# A nanobody at the surface of a bacterial alkylphosphonate uptake protein

The nanobody covered a patch of strands and loops on its target, a bacterial alkylphosphonate uptake protein. The patch combined an acidic stretch, exposed hydrophobic side chains and lysine-bearing loops.

Target sequence: MIVKDSNGTALADGDSVLVIKDLKVKGTSVTLKRGTLCKNIRLTDDEELIECNVEKVKGLVLRTEFLKKA

Starting nanobody: QVQLQESGGGLVQAGGSLRLSCAASGGTLSDYAMGWFRQAPGKEREFVAASLRKGGTTYYADSVRGRFTISRDNAKNTVYLEMNSLKPEDTAVYYCAAWDPEDVTLFVPNAYDFWGQGTQVTVSS

A model of the two together, with the target as the first chain:
Amino acid sequence: MIVKDSNGTALADGDSVLVIKDLKVKGTSVTLKRGTLCKNIRLTDDEELIECNVEKVKGLVLRTEFLKKA
Amino acid sequence: QVQLQESGGGLVQAGGSLRLSCAASGGTLSDYAMGWFRQAPGKEREFVAASLRKGGTTYYADSVRGRFTISRDNAKNTVYLEMNSLKPEDTAVYYCAAWDPEDVTLFVPNAYDFWGQGTQVTVSS
């Protein structure tokens, strides 16, 4: 299983990614702005989802179609 | 639309174990991330454990890590919470919840779309 960003670039644990559009975090008042850097990602068992933390929101699970490798 | 029903709660002595079940109908659990939450009297509903839809990726609140295990049985369309080394502070109503994966945090109740009615767990000293 190969986890890929929105451009088809392979992702690995510890990579950094950039959010490619504004994303509302459901259940919170937080919006991740386009260009937000998410460091030290962790892959999940689902090729479409990765886990990361950002300054104000922990435990995010994000769709890779909205990310690009930094 | 998916409906969830918890079972397996009850009264147990401190140090004891229980296994909660959350059976789904009207939908397939393998399409959802699943979470367990709990609410003690006078407190807000708090995160306990979560499993992404394939079941290999799981998360736990720090207060239960090492004592509780979330698991799935897709053939029975059921998710479980195995609770070991129970403490009086684990006393709460436990809720099962389901979430269609989107850009959300798994640790807040408002991120979950479907909820069971809850099952009471009481841990006596």
């Amino acid at each position: 299983m190969i986890v890929k960003d929105s451009n088809g670039t392979a992702l690995a644990d510890g990579d950094s990614v950039l959010v490619i559009k504004d994303l509302k975090v459901k259940g919170t008042s937080v919006t991740l702005k386009r260009g937000t850097l998410c460091k030290n990602i962790r892959l999940t068992d689902d090729e479409e989802l990765i886990e990361c933390n950002v300054e104000k929101v922990k435990g995010l699970v994000l769709r890779t179609e909205f990310l690009k490798k930094a | 639309q998916v409906q969830l029903q918890e079972s397996g709660g009850g009264l147990v002595q401190a140090g004891g174990s229980l296994r909660l079940s959350c059976a789904a109908s009207g939908g397939t659990l393998s399409d959802y991330a699943m979470g367990w939450f709990r609410q003690a009297p006078g407190k807000e509903r708090e995160f306990v454990a979560a499993s992404l839809r394939k079941g290999g990726t799981t998360y736990y609140a720090d207060s239960v890590r090492g004592r509780f295990t979330i698991s799935r049985d897709n053939a029975k369309n059921t998710v479980y919470l195995e609770m070991n080394s129970l403490k009086p502070e684990d006393t709460a109503v436990y809720y099962c919840a389901a979430w269609d994966p989107e850009d959300v945090t798994l640790f807040v109740p408002n991120a979950y779309d479907f909820w069971g009615q809850g099952t009471q767990v009481t841990v006596s000293s």

All structures and binding effects described here were computed, not measured in a laboratory. Numbering runs sequentially along each chain rather than following an antibody scheme.

Initially, the binder's CDR2 loop faced target Thr44, Asp45, Asp46, Glu48 and Glu51, while CDR3 lay across target Leu23, Lys26, Gly27, Lys58, Gly59 and Val61 to Arg63. Each variant was compared with the parent, the best design up to that point. Below, residues belong to the binder unless labelled as the target's.

## The CDR2 and CDR3 footprints

L52N with P101M was predicted to diminish binding sharply. Leu52 had rested against target Thr44, and Pro101 had grazed target Leu49 and Arg63. The variant could not be placed reliably, so its contacts offered no explanation.

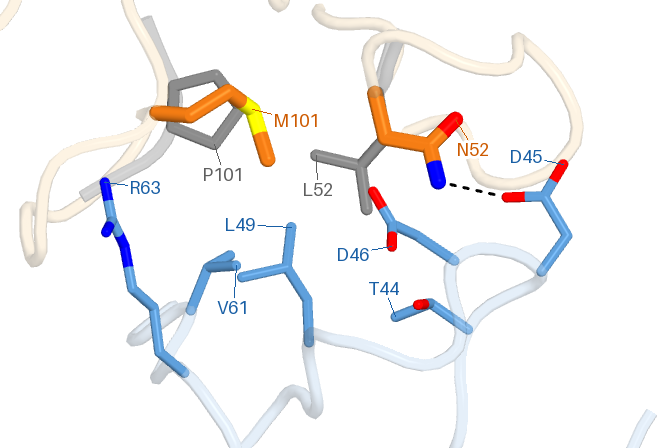
L52N and P101M near target Thr44, Leu49 and Arg63, with old side chains gray, new ones orange and target residues blue. Throughout, dashed lines are the polar contacts of just the one model drawn; the text counts only contacts that most of the models share.

For Y59N with F107L, the prediction was also greatly diminished binding. Tyr59 had hydrogen-bonded to target Glu51, and Phe107 had covered target Lys58 and Gly59. Losing the aromatic rings may have cost surface contact, but the new binding geometry was uncertain.

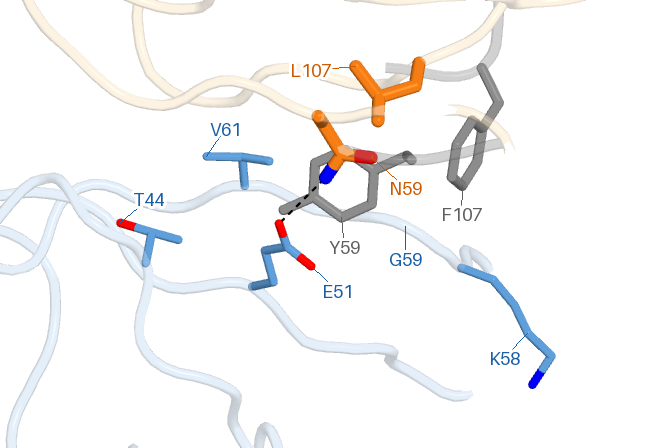
Y59N and F107L with target Glu51, Lys58 and Gly59.

Y59F and V104A together were predicted to diminish binding. Phe59 still touched target Glu51 but lacked the hydroxyl to hydrogen-bond with it. At CDR3 position 104, the backbone bond switched from target Val61 to Lys26, suggesting that the loop had shifted.

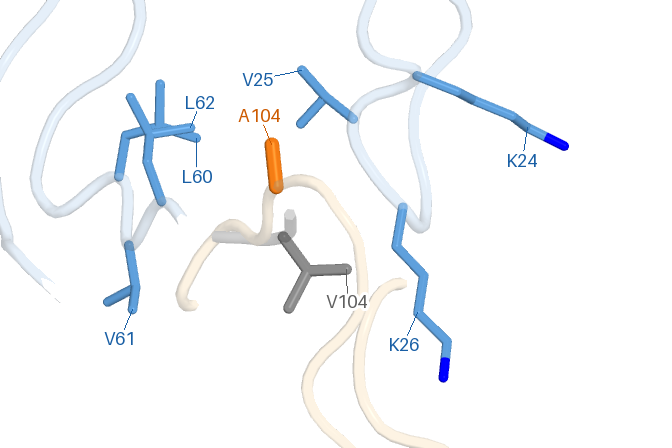
V104A among target Val25, Lys26 and Val61.

Pairing L52V with A111N diminished predicted binding severely. Valine shortened the side chain facing target Thr44, while asparagine enlarged one near target Lys26 and Gly27. Without a dependable model of the complex, the cause remained open.

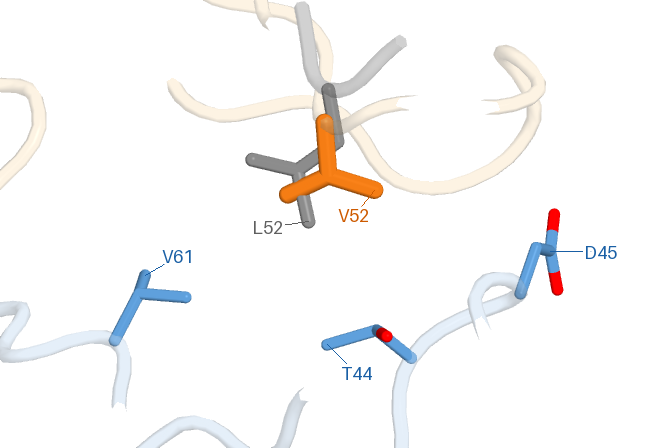
L52V beside target Thr44 and Asp45.

G56R plus A111W was expected to diminish binding. Gly56 had bonded to target Asp45 through its backbone, and Ala111 had only brushed the target. Both replacements added bulk that might not fit, although the variant's placement was too uncertain to tell.

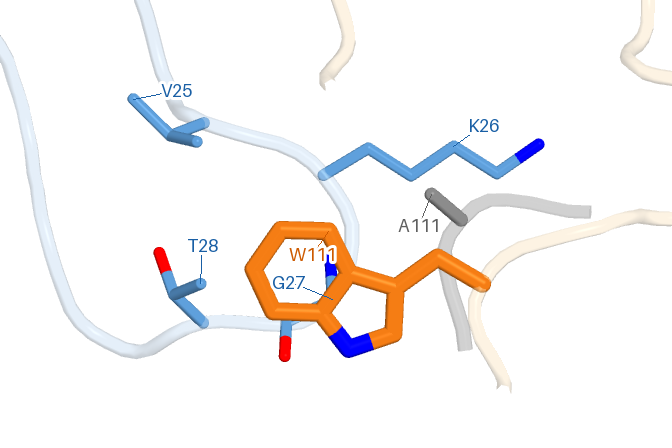
A111W near target Lys26, Gly27 and Thr28.

P101L with D103N was predicted to boost binding. Leu101 settled against target Leu49, and its backbone hydrogen-bonded to target Arg63. Asn103 retained the aspartate's bonds to the backbone of target Lys26 and Arg63, trading contact with target Leu23 for Phe66. Asp100 also gained a salt bridge to target Lys26. Better hydrophobic packing plausibly helped, and the pair became the parent.

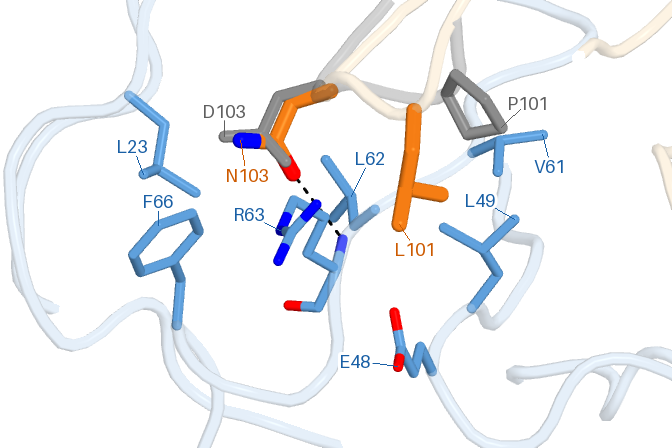
P101L and D103N with target Leu49, Arg63 and Phe66.

## Around target Thr44 and Gly27

L52I and N110E diminished modelled binding. The new side chains still met target Thr44 and Gly27, respectively. However, the Thr57 backbone lost its bond to target Asp45, and Asp100 its salt bridge, so the cost may have been indirect.

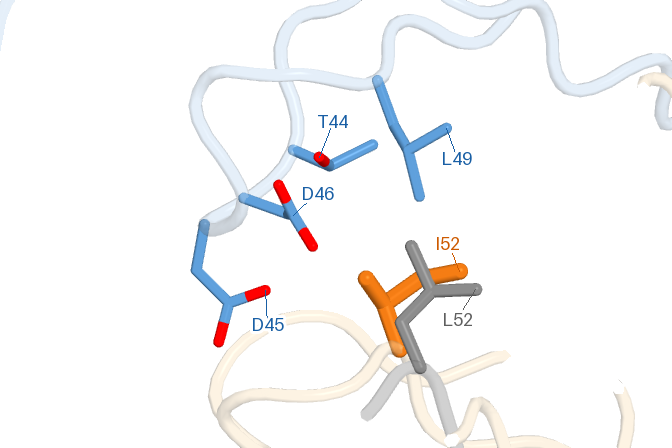
L52I next to target Thr44 and Asp45.

Predicted binding was greatly diminished by L52N with A111L. A polar amide again replaced the leucine against target Thr44, and a larger residue replaced alanine near target Gly27. No trustworthy arrangement emerged to separate their effects.

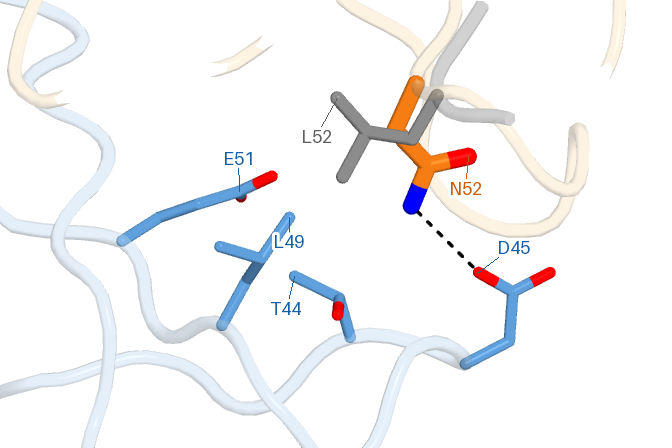
L52N with target Thr44, Asp45 and Leu49.

T57D combined with Y59E was predicted to diminish binding markedly. Asp57 kept only part of threonine's hydrogen bonding to target Asp45, and the replacements put negative charge beside target Asp45 and Glu51. Repulsion probably outweighed a new salt bridge between Glu59 and target Arg42.

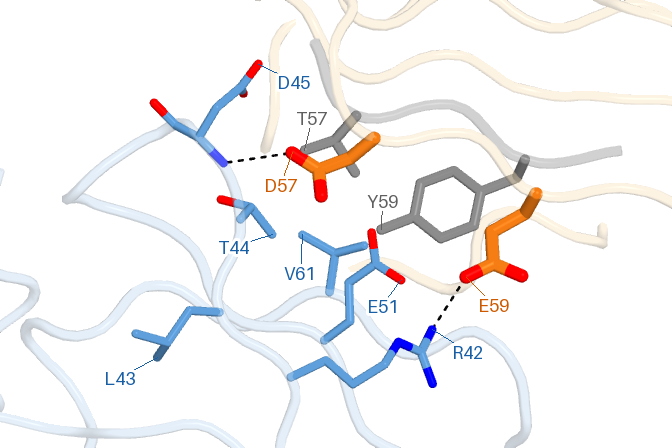
T57D and Y59E near target Arg42, Asp45 and Glu51.

With A111D and D113E, expected binding diminished steeply. Asp111 only skimmed target Gly27, and Glu113 lost the salt bridge that Asp113 had made with target Lys26. Keeping the charge was apparently not enough to preserve that pairing in this variant.

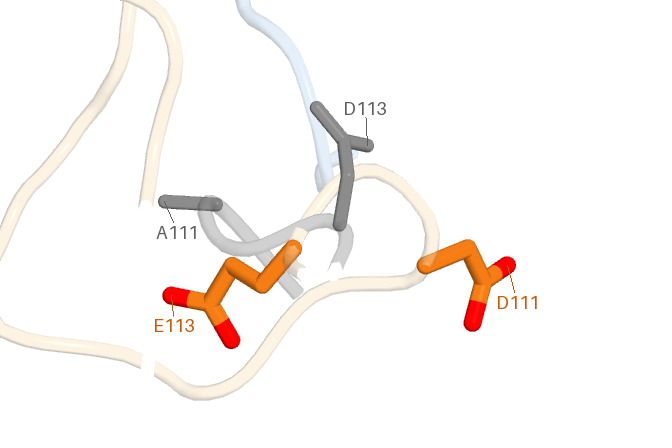
A111D and D113E, with the old binder overlaid on the new pose and no target residue near enough to draw.

## From target Lys26 across to Val61

W99V with E102V boosted predicted binding. Trp99 had leaned on target Val61, whereas Val99 met target Lys26, from which residue 102 largely withdrew. Asn103 regained target Leu23. Smaller side chains may have let CDR3 settle differently, though the contacts gave no clear reason. Both replacements were carried forward.

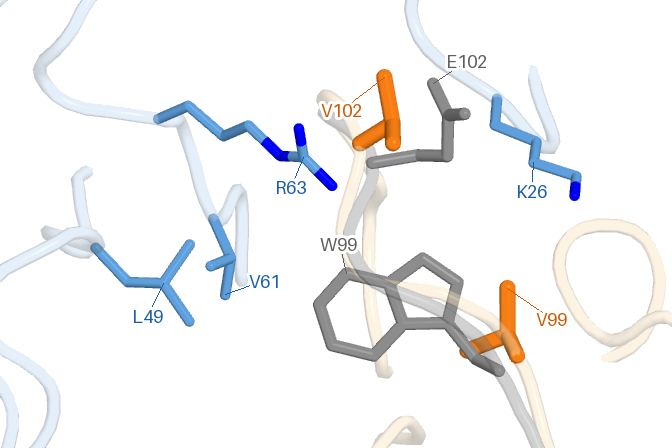
W99V and E102V with target Lys26, Val61 and Arg63.

T105S and V108I were predicted to boost binding. Serine preserved threonine's hydrogen bond to the backbone of target Lys58, while Ile108 lightly touched target Gly27 and Thr28. A new bond from Asn103 to the backbone of target Lys24 may have offset some lost packing. This variant became the parent.

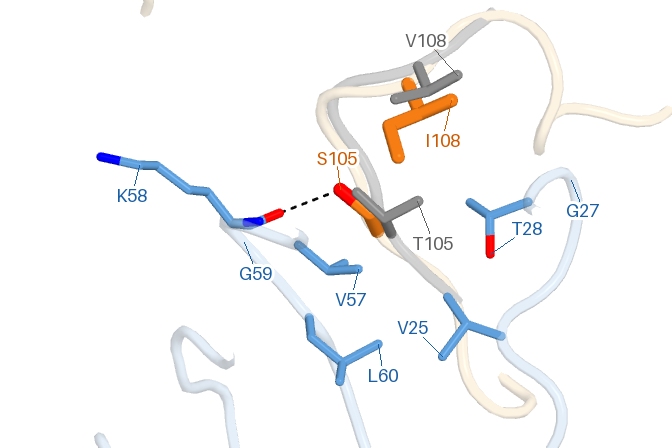
T105S and V108I near target Gly27, Thr28 and Lys58.

Y59W with L101V left predicted binding essentially unchanged. Trp59 hydrogen-bonded to target Glu51, which Tyr59 only touched in this parent, and reached target Val61. Val101 maintained leucine's contacts with target Leu49 and Val61. Gains and losses elsewhere seemed to balance, and the parent was retained.

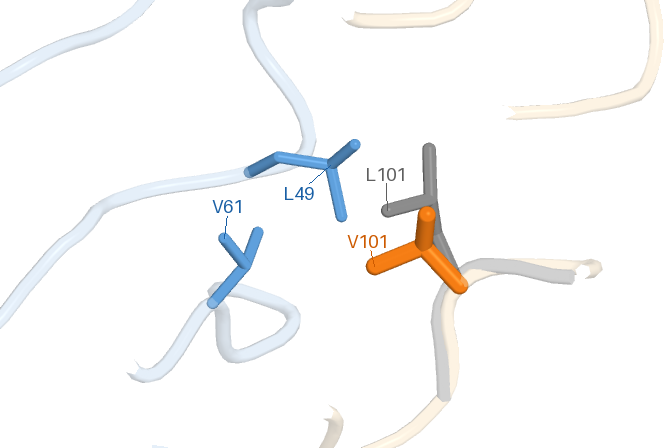
L101V against target Leu49 and Val61.

K54N plus F107D made little difference to expected binding and was not kept. Asn54 replaced lysine's contact with target Asp45 and Asp46 with a hydrogen bond to the latter, while Asp107 let go of target Lys58 and Gly59. The return of Tyr59's bond to target Glu51 may have compensated.

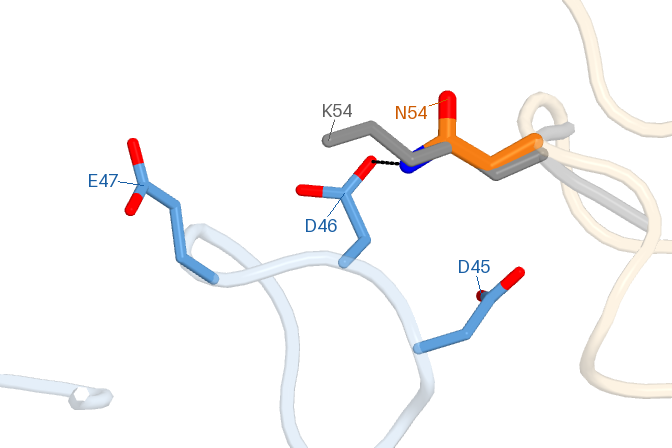
K54N beside target Asp45 and Asp46.

A boost in binding was predicted for A33G with F107Y. CDR1 position 33 made no lasting contact before or after, and Tyr107 covered target Lys58 and Gly59 as phenylalanine had. Leu52 reached target Val61 and Tyr59 recovered its bond to target Glu51, although some CDR3 contacts disappeared. The benefit may have come from repositioned loops, and both replacements entered the parent.

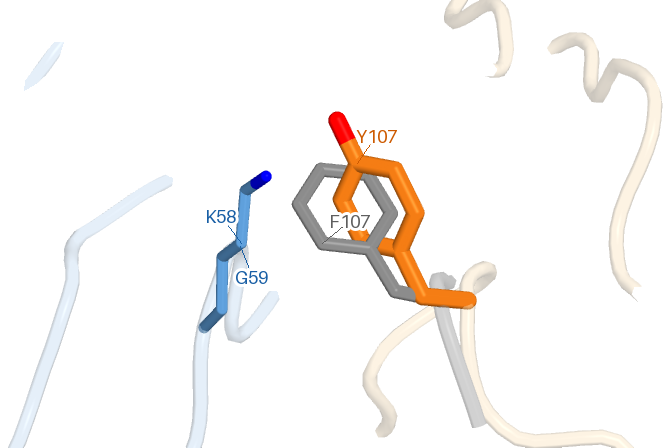
F107Y over target Lys58 and Gly59.

## Target Asp45, Asp46 and Leu49

K54N with L101G was predicted to diminish binding. Asn54 stayed in touch with target Asp45 and Asp46, but glycine had no side chain to cover target Leu49. Since K54N had appeared in a neutral variant, that lost packing was the likelier cause.

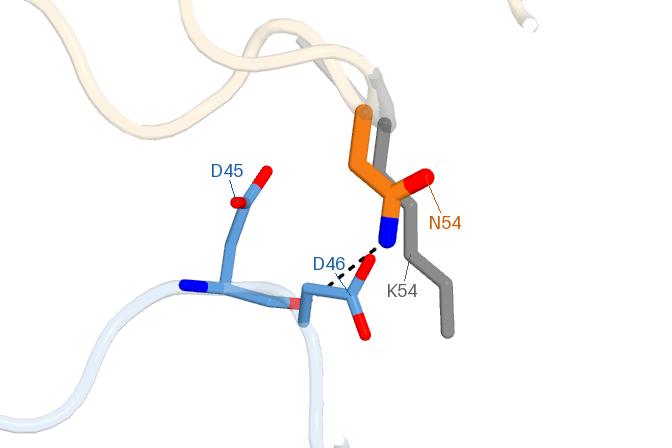
K54N with target Asp45 and Asp46.

T28S and K54P together diminished computed binding. CDR1 position 28 remained out of contact, while Pro54 left target Asp45 and Asp46. Arg53 lost its salt bridge to target Glu48, and Thr57 its contact with target Thr44, suggesting that proline's rigid backbone distorted CDR2.

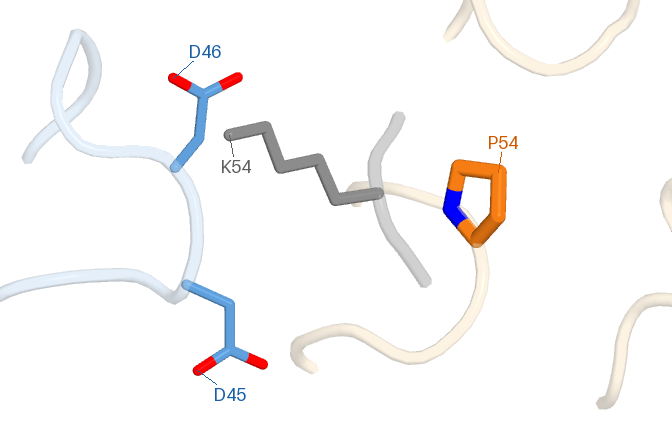
K54P near target Asp45 and Asp46.

Binding was predicted to diminish with L101Y and V102I. Tyr101 still rested on target Leu49, and residue 102 remained peripheral. The contacts changed too little to explain the result.

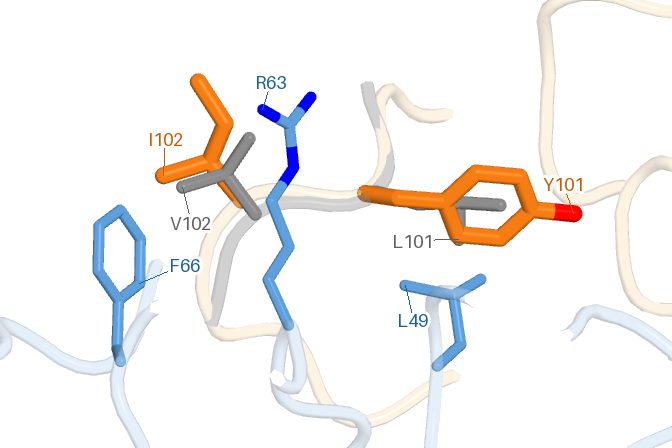
L101Y and V102I with target Leu49, Arg63 and Phe66.

Y59I with L101Y was expected to diminish binding substantially. Tyr101 reached target Leu49, Val61 and Arg63, but Ile59 lost the hydrogen bond and most of its contact with target Glu51, and Leu52 left target Val61. The larger drop than in the other L101Y variant pointed toward position 59.

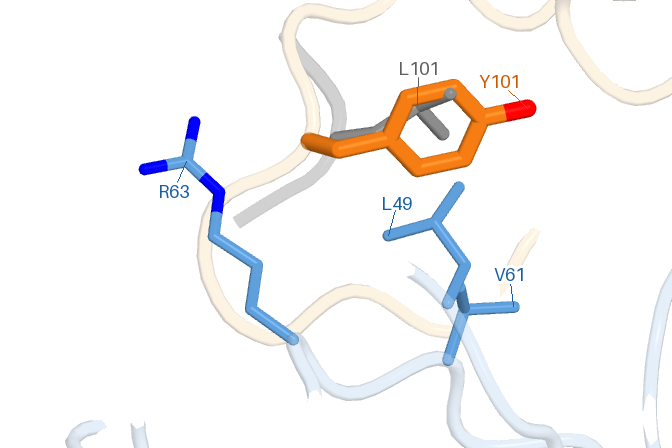
L101Y among target Leu49, Val61 and Arg63.

## The interface as a whole

The best design carried A33G, W99V, P101L, E102V, D103N, T105S, F107Y and V108I. It was predicted to bind far better than the starting nanobody, with a confidently modelled interface.

Final nanobody: QVQLQESGGGLVQAGGSLRLSCAASGGTLSDYGMGWFRQAPGKEREFVAASLRKGGTTYYADSVRGRFTISRDNAKNTVYLEMNSLKPEDTAVYYCAAVDLVNVSLYIPNAYDFWGQGTQVTVSS

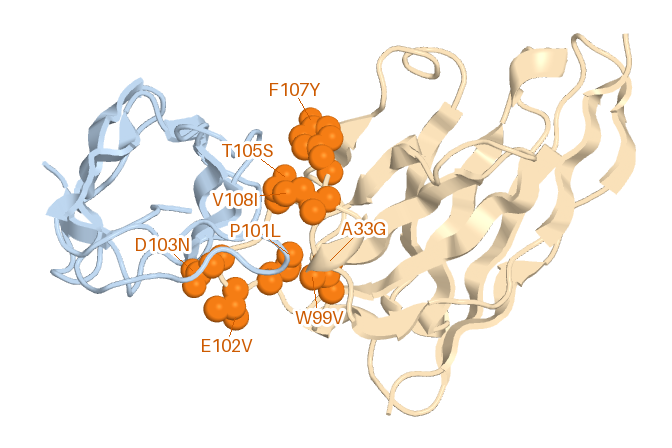
The final complex, with the target pale blue, the binder pale orange and side chains differing from the start as orange spheres.

Because replacements came in pairs, individual preferences remained inferences. Against the target's acidic stretch, the predictions favored the original CDR2: Leu52 on target Thr44, positive Arg53 between target Asp46 and Glu48, and Gly56 and Thr57 bonding to target Asp45. Position 59 suited an aromatic hydrogen-bond donor facing target Glu51.

In CDR3, they favored a medium-sized aliphatic residue at 101 against target Leu49, Asn103 and Val104 bonding to the target's backbone, and a small hydroxyl side chain at 105 for the backbone of target Lys58. Tyr107 over target Lys58 and Gly59 and Asp113 paired with target Lys26 completed the pattern, though a variant lacking the ring at 107 was tolerated.

The predictions argued against acidic residues at 57 and 59, proline at 54, and glycine or tyrosine at 101. Every variant that replaced Leu52 or enlarged Ala111 also diminished predicted binding.